# Shaping a minibinder against a Vibrio Arc family DNA-binding protein

A lone arginine stands midway along the site, its only positive charge among hydrophobic, polar and acidic side chains. This mostly helical surface belongs to our target, an Arc family DNA-binding protein from Vibrio.

Target sequence: MSRYKNPQYQLRMAPELKEKIQERADKAGRSLHAEIIYRLEKSIEGDLQLEDLTEKDAFQQILQVNAQIRVLTDVLDKLTLKAAVEAGKVQINKD

Starting minibinder, 85 residues: MLDEVRRLMAEKGKEMEKEFNATPDNGNLIIATYERLFKSAAELFDDFVKENPELSEIDKIEVLRTVLRLFADIFDGLVKEREAQ

Modelled complex:
Amino acid sequence: MSRYKNPQYQLRMAPELKEKIQERADKAGRSLHAEIIYRLEKSIEGDLQLEDLTEKDAFQQILQVNAQIRVLTDVLDKLTLKAAVEAGKVQINKD
Amino acid sequence: MLDEVRRLMAEKGKEMEKEFNATPDNGNLIIATYERLFKSAAELFDDFVKENPELSEIDKIEVLRTVLRLFADIFDGLVKEREAQ
Repeated sequence: MSRYKNPQYQLRMAPELKEKIQERADKAGRSLHAEIIYRLEKSIEGDLQLEDLTEKDAFQQILQVNAQIRVLTDVLDKLTLKAAVEAGKVQINKD
Repeated sequence: MLDEVRRLMAEKGKEMEKEFNATPDNGNLIIATYERLFKSAAELFDDFVKENPELSEIDKIEVLRTVLRLFADIFDGLVKEREAQ
């Protein structure tokens, strides 16, 4: 601690949070301290994946999501037609 | 009923255009705007279903399909128009 090593901070947490973290530490074979540090490091790594996205990359991602939406709507169309035919409610010729 | 849904989505499209075109040239902000506008379209669907409790489950699915398809088509146009500028 004093020392010449890592800086220290005393952390107060809700008992329920401590219990959840302890459970996961036990499963991973880590101490509570190590588990907390592991999760903080992972959280910081996740923030780095949120670096500024270029405008061009955002446009491409939106178009790709919209293409997935169109696939979903095609599936929904087939399901609603099938359900309507089975129920005898839609697209039945009266003649 | 679907004519009303199409009319509501056309009005939503004007909002989408205004907000998307006002979004700064930053990919994260552009994605955040898209997500917010997608949620707004989902709320339009929820509100329409709530205001029309007599809709069958098949009708509700048809409304959802129409909202999603129009959202995607409108936003594709907005993206492609802005990309061409």

Every structure and outcome here is computed, so "stronger" and "weaker" describe the predicted quality of an interface that no experiment has tested. Each step alters the best design so far, called the incumbent, and is compared with it. All changes are to the binder.

## Step 1: D73->Q

Q: What happens when an aspartate in the binder's third helix becomes a neutral glutamine?

A: Predicted binding is weaker, and the start remains the incumbent. The change removes a negative charge, but neither design can be placed reliably on the target, so no contact explains the loss.

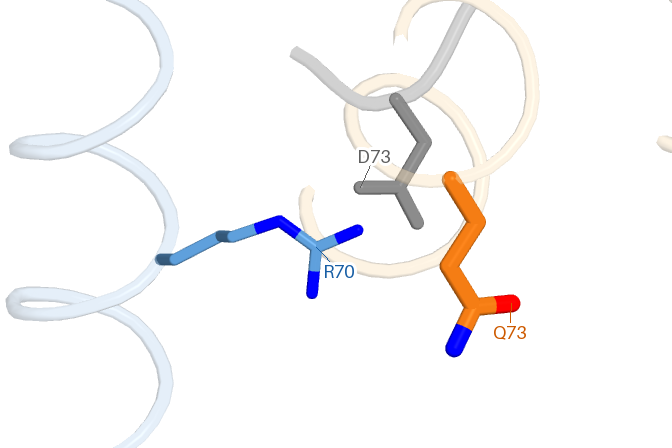
D73->Q is shown with the old side chain in gray, the new one in orange and target R70 in blue. Each close-up shows one of several predicted models, with close polar atoms joined by dashes; a bond that most other predictions lack is treated as absent in the text.

## Step 2: N26->F

Q: How does phenylalanine fare in place of asparagine in the loop before helix 2?

A: It weakens predicted binding and is dropped. An aromatic ring generally needs a surface to bury itself against, but with the docking still uncertain, we cannot tell whether that is the trouble.

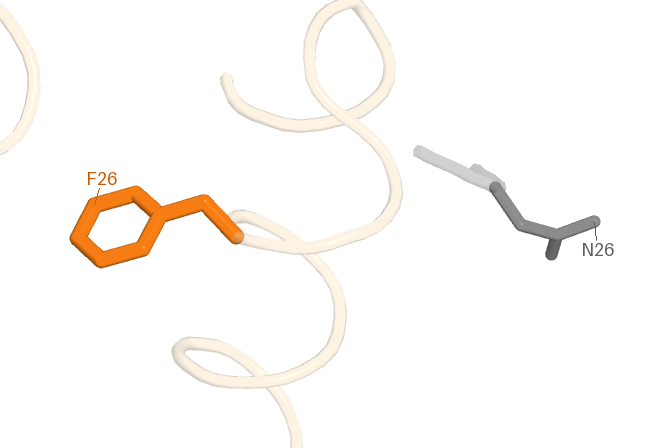
N26->F is shown with the old binder laid onto the new pose and no target residue close enough to draw.

## Step 3: I30->S

Q: Suppose an isoleucine in helix 2 shrinks to a polar serine. What follows?

A: Modelled binding is weaker, so I30 stays. Serine offers less hydrophobic surface for either folding or binding, though neither design has a dependable pose to reveal the cause.

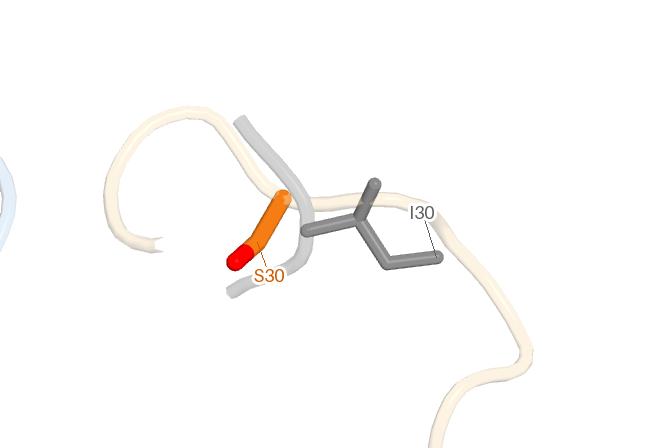
I30->S appears with the old binder overlaid on the new pose, with no target residue in drawing range.

## Step 4: F20->Y/F38->A

Q: What if a phenylalanine in helix 1 gains a hydroxyl while another in helix 2 loses its ring?

A: The pair is predicted to bind more weakly and is set aside. The binder's placement remains unresolved, and the effects of the two changes cannot be separated.

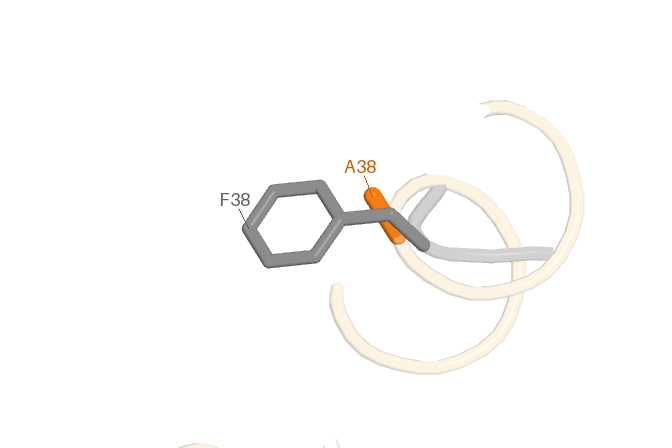
F38->A is shown with the old binder superposed on the new pose and no target residue near enough to include.

## Step 5: I61->S/F75->T

Q: Two hydrophobic residues in helix 3 become small hydroxyl-bearing ones. Which way does the prediction move?

A: Toward stronger binding, and this variant becomes the incumbent. The model now settles on a pose, with binder S61 hydrogen-bonding to target T80 and binder T75 to target N66. Matching polar groups at well-separated points may fix how the helices line up. Neither change is tried alone, so the credit belongs to the pair.

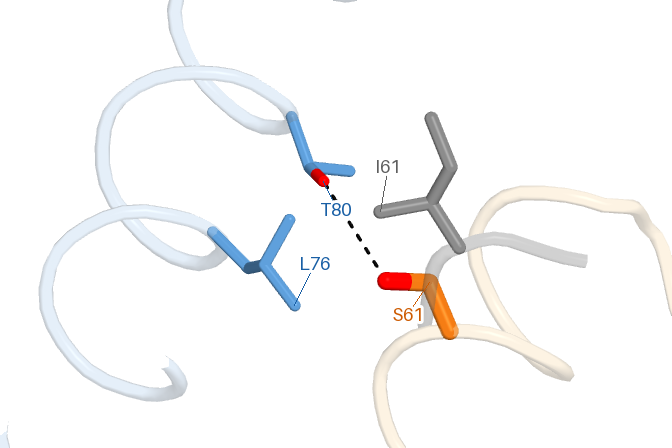
I61->S is shown beside target L76 and T80.

## Step 6: R69->H/A72->N

Q: In the middle of helix 3, what comes of trading arginine for histidine and alanine for asparagine?

A: Predicted binding is far weaker, and both changes are discarded. In the incumbent, binder R69 rests against target T73, hydrogen-bonds to its side chain and backbone, and forms salt bridges with target D74 and D77. Binder A72 lies against target N66, its backbone hydrogen-bonded to N66 and R70.

The variant has no reliable pose at all. Histidine is shorter than arginine and mostly uncharged, while asparagine may crowd a close approach between helices. Either or both could be responsible.

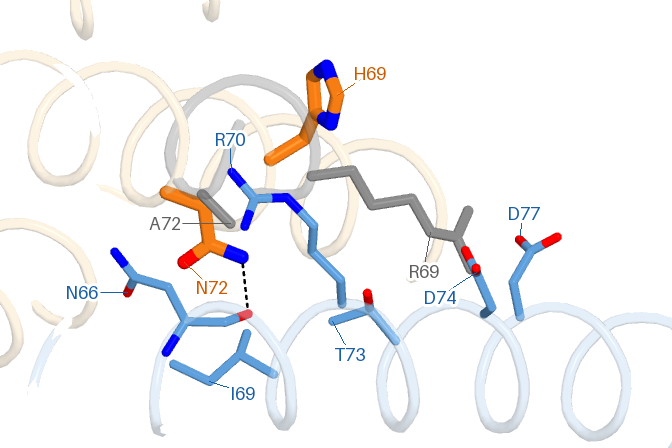
R69->H/A72->N is shown with target N66, I69, R70, T73, D74 and D77.

## Step 7: N26->M/I30->T

Q: What about methionine in the loop, together with threonine in helix 2?

A: Computed binding weakens, and the incumbent stands. Position 26 merely grazes the target, at L53 before and E55 after. Binder I30 lies against target E55, A58 and F59, whereas T30 keeps only A58 and F59. Binder F20 also loses its contact with F59. Thinner hydrophobic cover around that ring is a plausible cause, although the methionine may contribute.

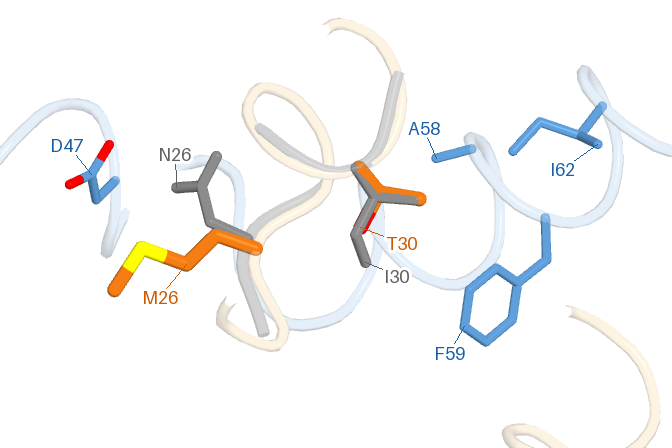
N26->M/I30->T is shown with target D47, A58, F59 and I62, the old binder laid onto the new pose.

## Step 8: D25->S

Q: In the same loop, does it matter if an aspartate becomes serine?

A: Yes, predicted binding is stronger, and S25 is carried forward. Binder D25 presses against target E55, putting negative charges side by side. Serine hydrogen-bonds to that glutamate instead, probably turning a repulsion into an attraction. Elsewhere, binder N28 gains a hydrogen bond to the backbone of target Q49, while binder I58 loses contact with target A84.

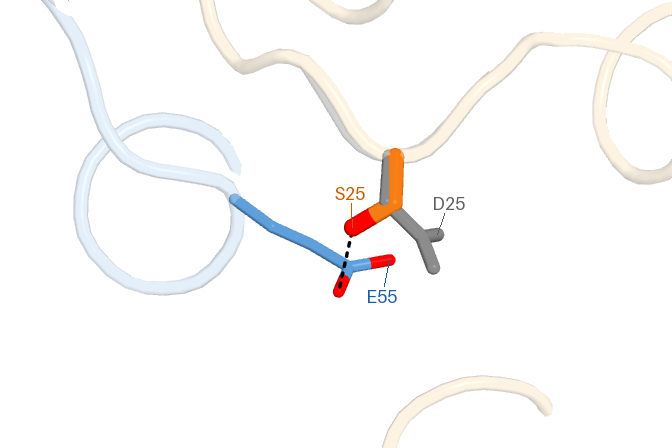
D25->S is shown with target E55, the old binder overlaid on the new pose.

## Step 9: D76->K

Q: What does reversing the charge at position 76 in helix 3 do?

A: It gives weaker predicted binding, so D76 remains. The aspartate touches target L63 and N66, hydrogen-bonds to N66 and forms a salt bridge with target R70. Lysine retains only the L63 contact, and the backbone of binder A72 loses its bond to R70. A positive side chain that cannot accept hydrogen bonds seems poorly suited beside this arginine.

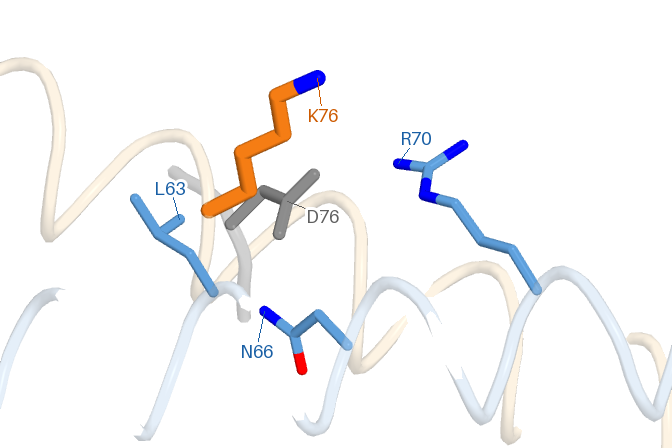
D76->K is shown among target L63, N66 and R70.

## Step 10: E83->I

Q: Near the end of helix 3, how does isoleucine compare with glutamate?

A: Predicted binding is about the same, and E83 stays. Either side chain leans on target F59, and the variant adds a contact between binder I58 and target T80. Glutamate's methylene groups may already supply what packing this edge needs.

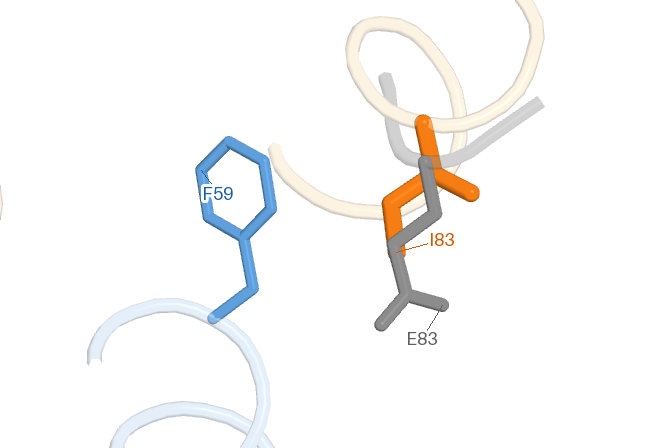
E83->I appears next to target F59.

## Step 11: R65->I

Q: And if isoleucine replaces an arginine earlier in that helix?

A: Modelled binding grows stronger, giving a new incumbent. Binder R65 lies along target T73, L76 and D77, with a salt bridge to D77. I65 keeps the packing against L76 and D77 without the bridge.

Nearby, binder I58 regains target A84, and binder S61 settles against target T80, their hydrogen bond appearing again. Binder N28 and R69 lose their hydrogen bonds to target Q49 and T73, respectively. A compact hydrophobic side chain beside L76 may seat this end of the helix well enough to outweigh those polar losses.

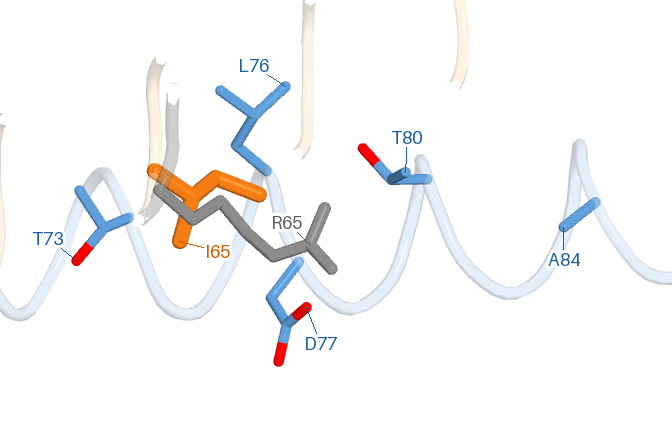
R65->I is shown with target T73, L76, D77, T80 and A84.

## Step 12: F38->R

Q: What follows when arginine takes the place of a phenylalanine in helix 2?

A: The prediction hardly moves, and F38 is retained. Its ring only brushes target I69, and arginine finds no lasting partner on the target. This position appears to add little directly to the interface.

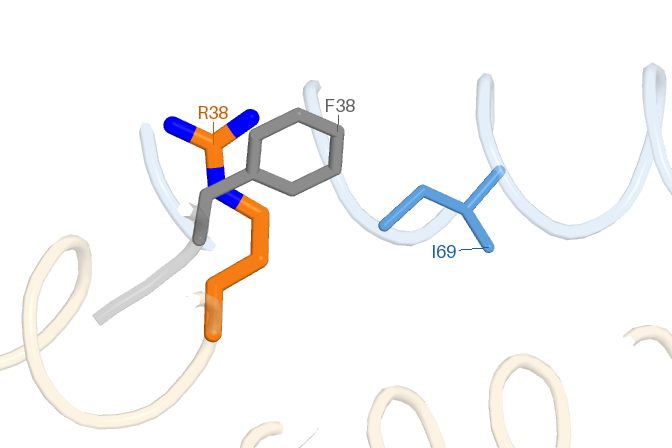
F38->R is shown with target I69.

## Step 13: I31->R

Q: How does arginine do earlier in helix 2, replacing an isoleucine?

A: Expected binding stays roughly level, so the incumbent holds. Binder I31 touches target A58. Arginine keeps that contact, reaches target L53 and hydrogen-bonds to target Q61. The extra contacts bring no clear gain, perhaps because ordering a long, hydrated side chain has its own cost.

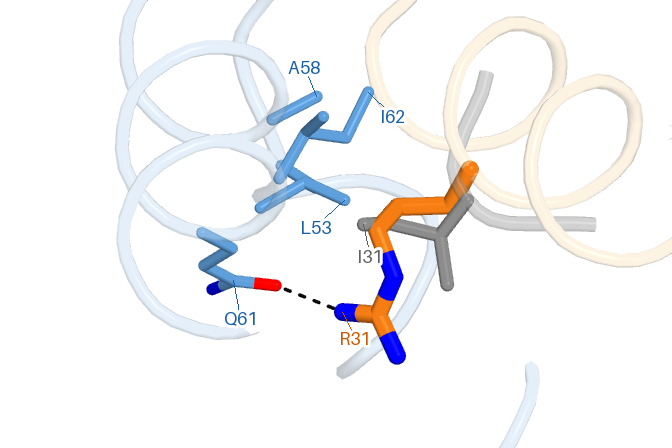
I31->R appears with target L53, A58, Q61 and I62.

## Step 14: R69->N

Q: Back in helix 3, what if R69 becomes a short, neutral asparagine?

A: Predicted binding is essentially unchanged, and R69 stays. The salt bridges to target D74 and D77 disappear, along with the packing against D77. Asparagine still touches target T73 and adds a hydrogen bond to it. That bond may compensate, or the bridges may be worth little in competition with water.

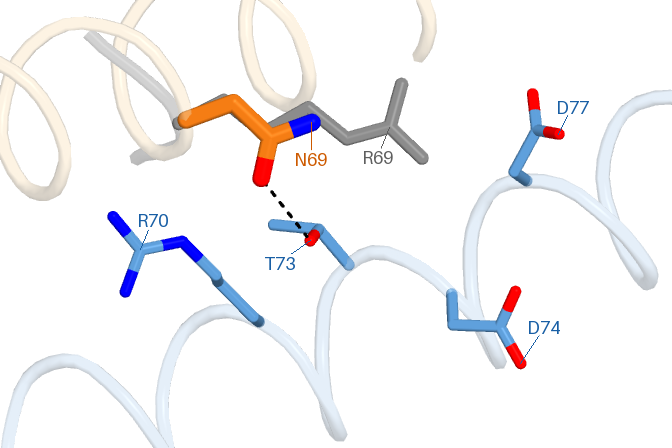
R69->N is shown with target R70, T73, D74 and D77.

## Step 15: E62->Y/R69->K

Q: Now put lysine there, with tyrosine replacing a glutamate two turns earlier. What do you expect?

A: Computed binding is much the same, and neither change is kept. Binder Y62 rests on target T80, which E62 only skims. Binder K69 keeps the contact with target T73 and the bridge to D74 but loses D77, while binder A72 gains contact with target R70. Small gains and losses may cancel, or each may matter little.

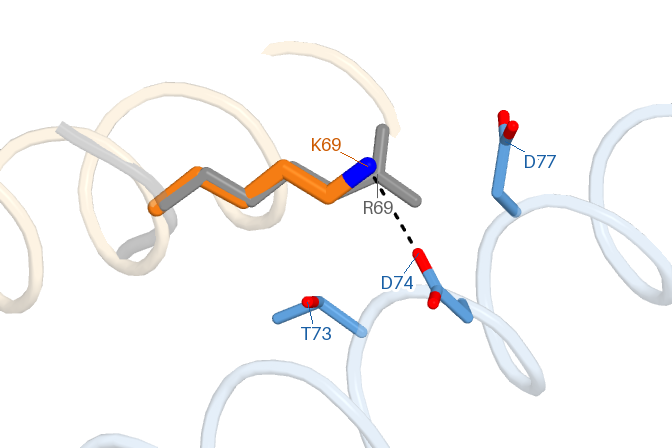
R69->K is shown beside target T73, D74 and D77.

## Step 16: D76->T

Q: How does threonine serve in place of the helix 3 aspartate at 76?

A: About equally well in predicted binding, so D76 stays. Threonine gives up the salt bridge and the packing against target N66, but it touches target L63 and hydrogen-bonds to N66 and R70. Binder A72 also gains packing against R70. Read alongside the lysine result, this suggests that hydrogen bonding here matters more than a full negative charge.

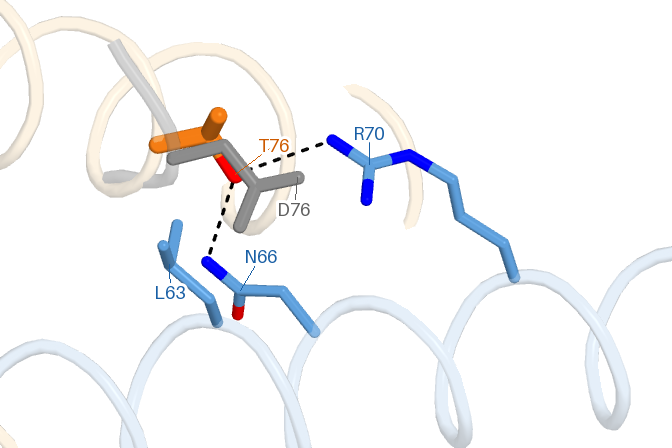
D76->T appears with target L63, N66 and R70.

## Step 17: A72->Q

Q: What happens when the alanine in the middle of helix 3 grows into glutamine?

A: Predicted binding is weaker, and A72 is kept. Glutamine touches target N66 and R70 and hydrogen-bonds to R70, but alanine's backbone bonds to those residues are gone. Binder F71 also loses target I69. The larger side chain probably holds the helices apart. Similar crowding could explain step 6, although A72->N is never tested alone.

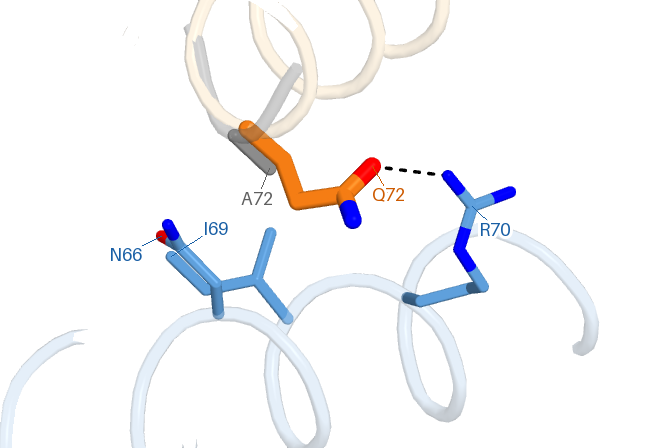
A72->Q is shown with target N66, I69 and R70.

## Step 18: K80->M

Q: Late in helix 3, what is the effect of swapping lysine for methionine?

A: There is no clear shift in predicted binding, and the incumbent stays. Binder K80 scarcely reaches target L63, and methionine makes no consistent contact, so the position seems peripheral.

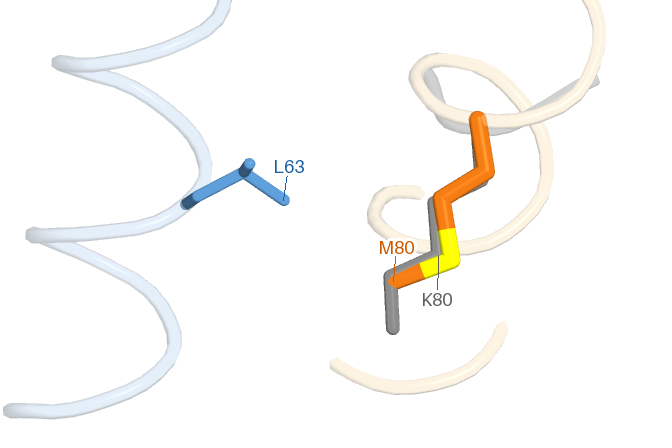
K80->M is shown with target L63.

## The resulting design

The best design is the incumbent from step 11, carrying D25->S/I61->S/R65->I/F75->T. Its predicted binding is far stronger than that of the start, and its interface is modelled with confidence.

Final sequence: MLDEVRRLMAEKGKEMEKEFNATPSNGNLIIATYERLFKSAAELFDDFVKENPELSEIDKSEVLITVLRLFADITDGLVKEREAQ

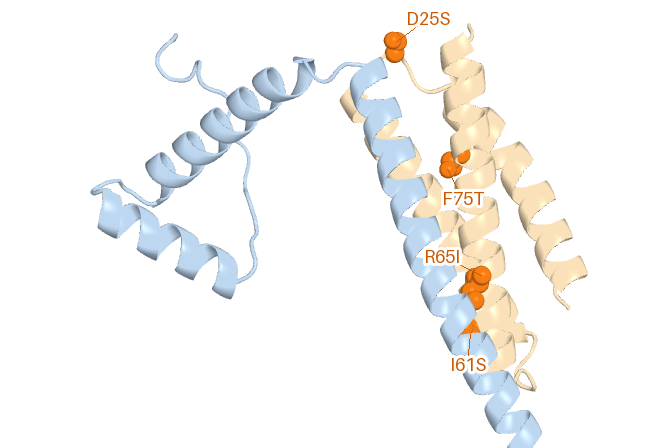
The whole complex is shown with the target in pale blue, the binder in pale orange and the side chains that differ from the start as orange spheres.

## What this target wants from a binder

At one end of the site, the predictions favor hydrophobic cover over target A58, F59, I62 and L63, supplied by binder F20, I30, Y34 and V79. Beside target E55 they prefer a small, neutral hydrogen-bond donor at binder position 25, while binder R82 provides an opposite charge.

In the middle, they favor a close, polar fit around target N66 and R70. Binder position 72 does best as a small alanine whose backbone can reach both. Binder Y34 and T75 hydrogen-bond to N66, and position 76 accepts aspartate or threonine. Binder D73 pairs with R70 in the final model, which may account for step 1.

At the other end, the predictions favor a compact hydrophobic residue at binder position 65 against target L76. A small hydroxyl at 61 suits target T80, though its benefit is seen only together with T75. Binder position 69 tolerates asparagine, or lysine alongside Y62, and the single changes tried at 31, 38, 80 and 83 make little difference.

The predictions argue against a negative charge beside target E55, a positive one at binder position 76, extra bulk at 72 and, less certainly, a small polar residue at 30.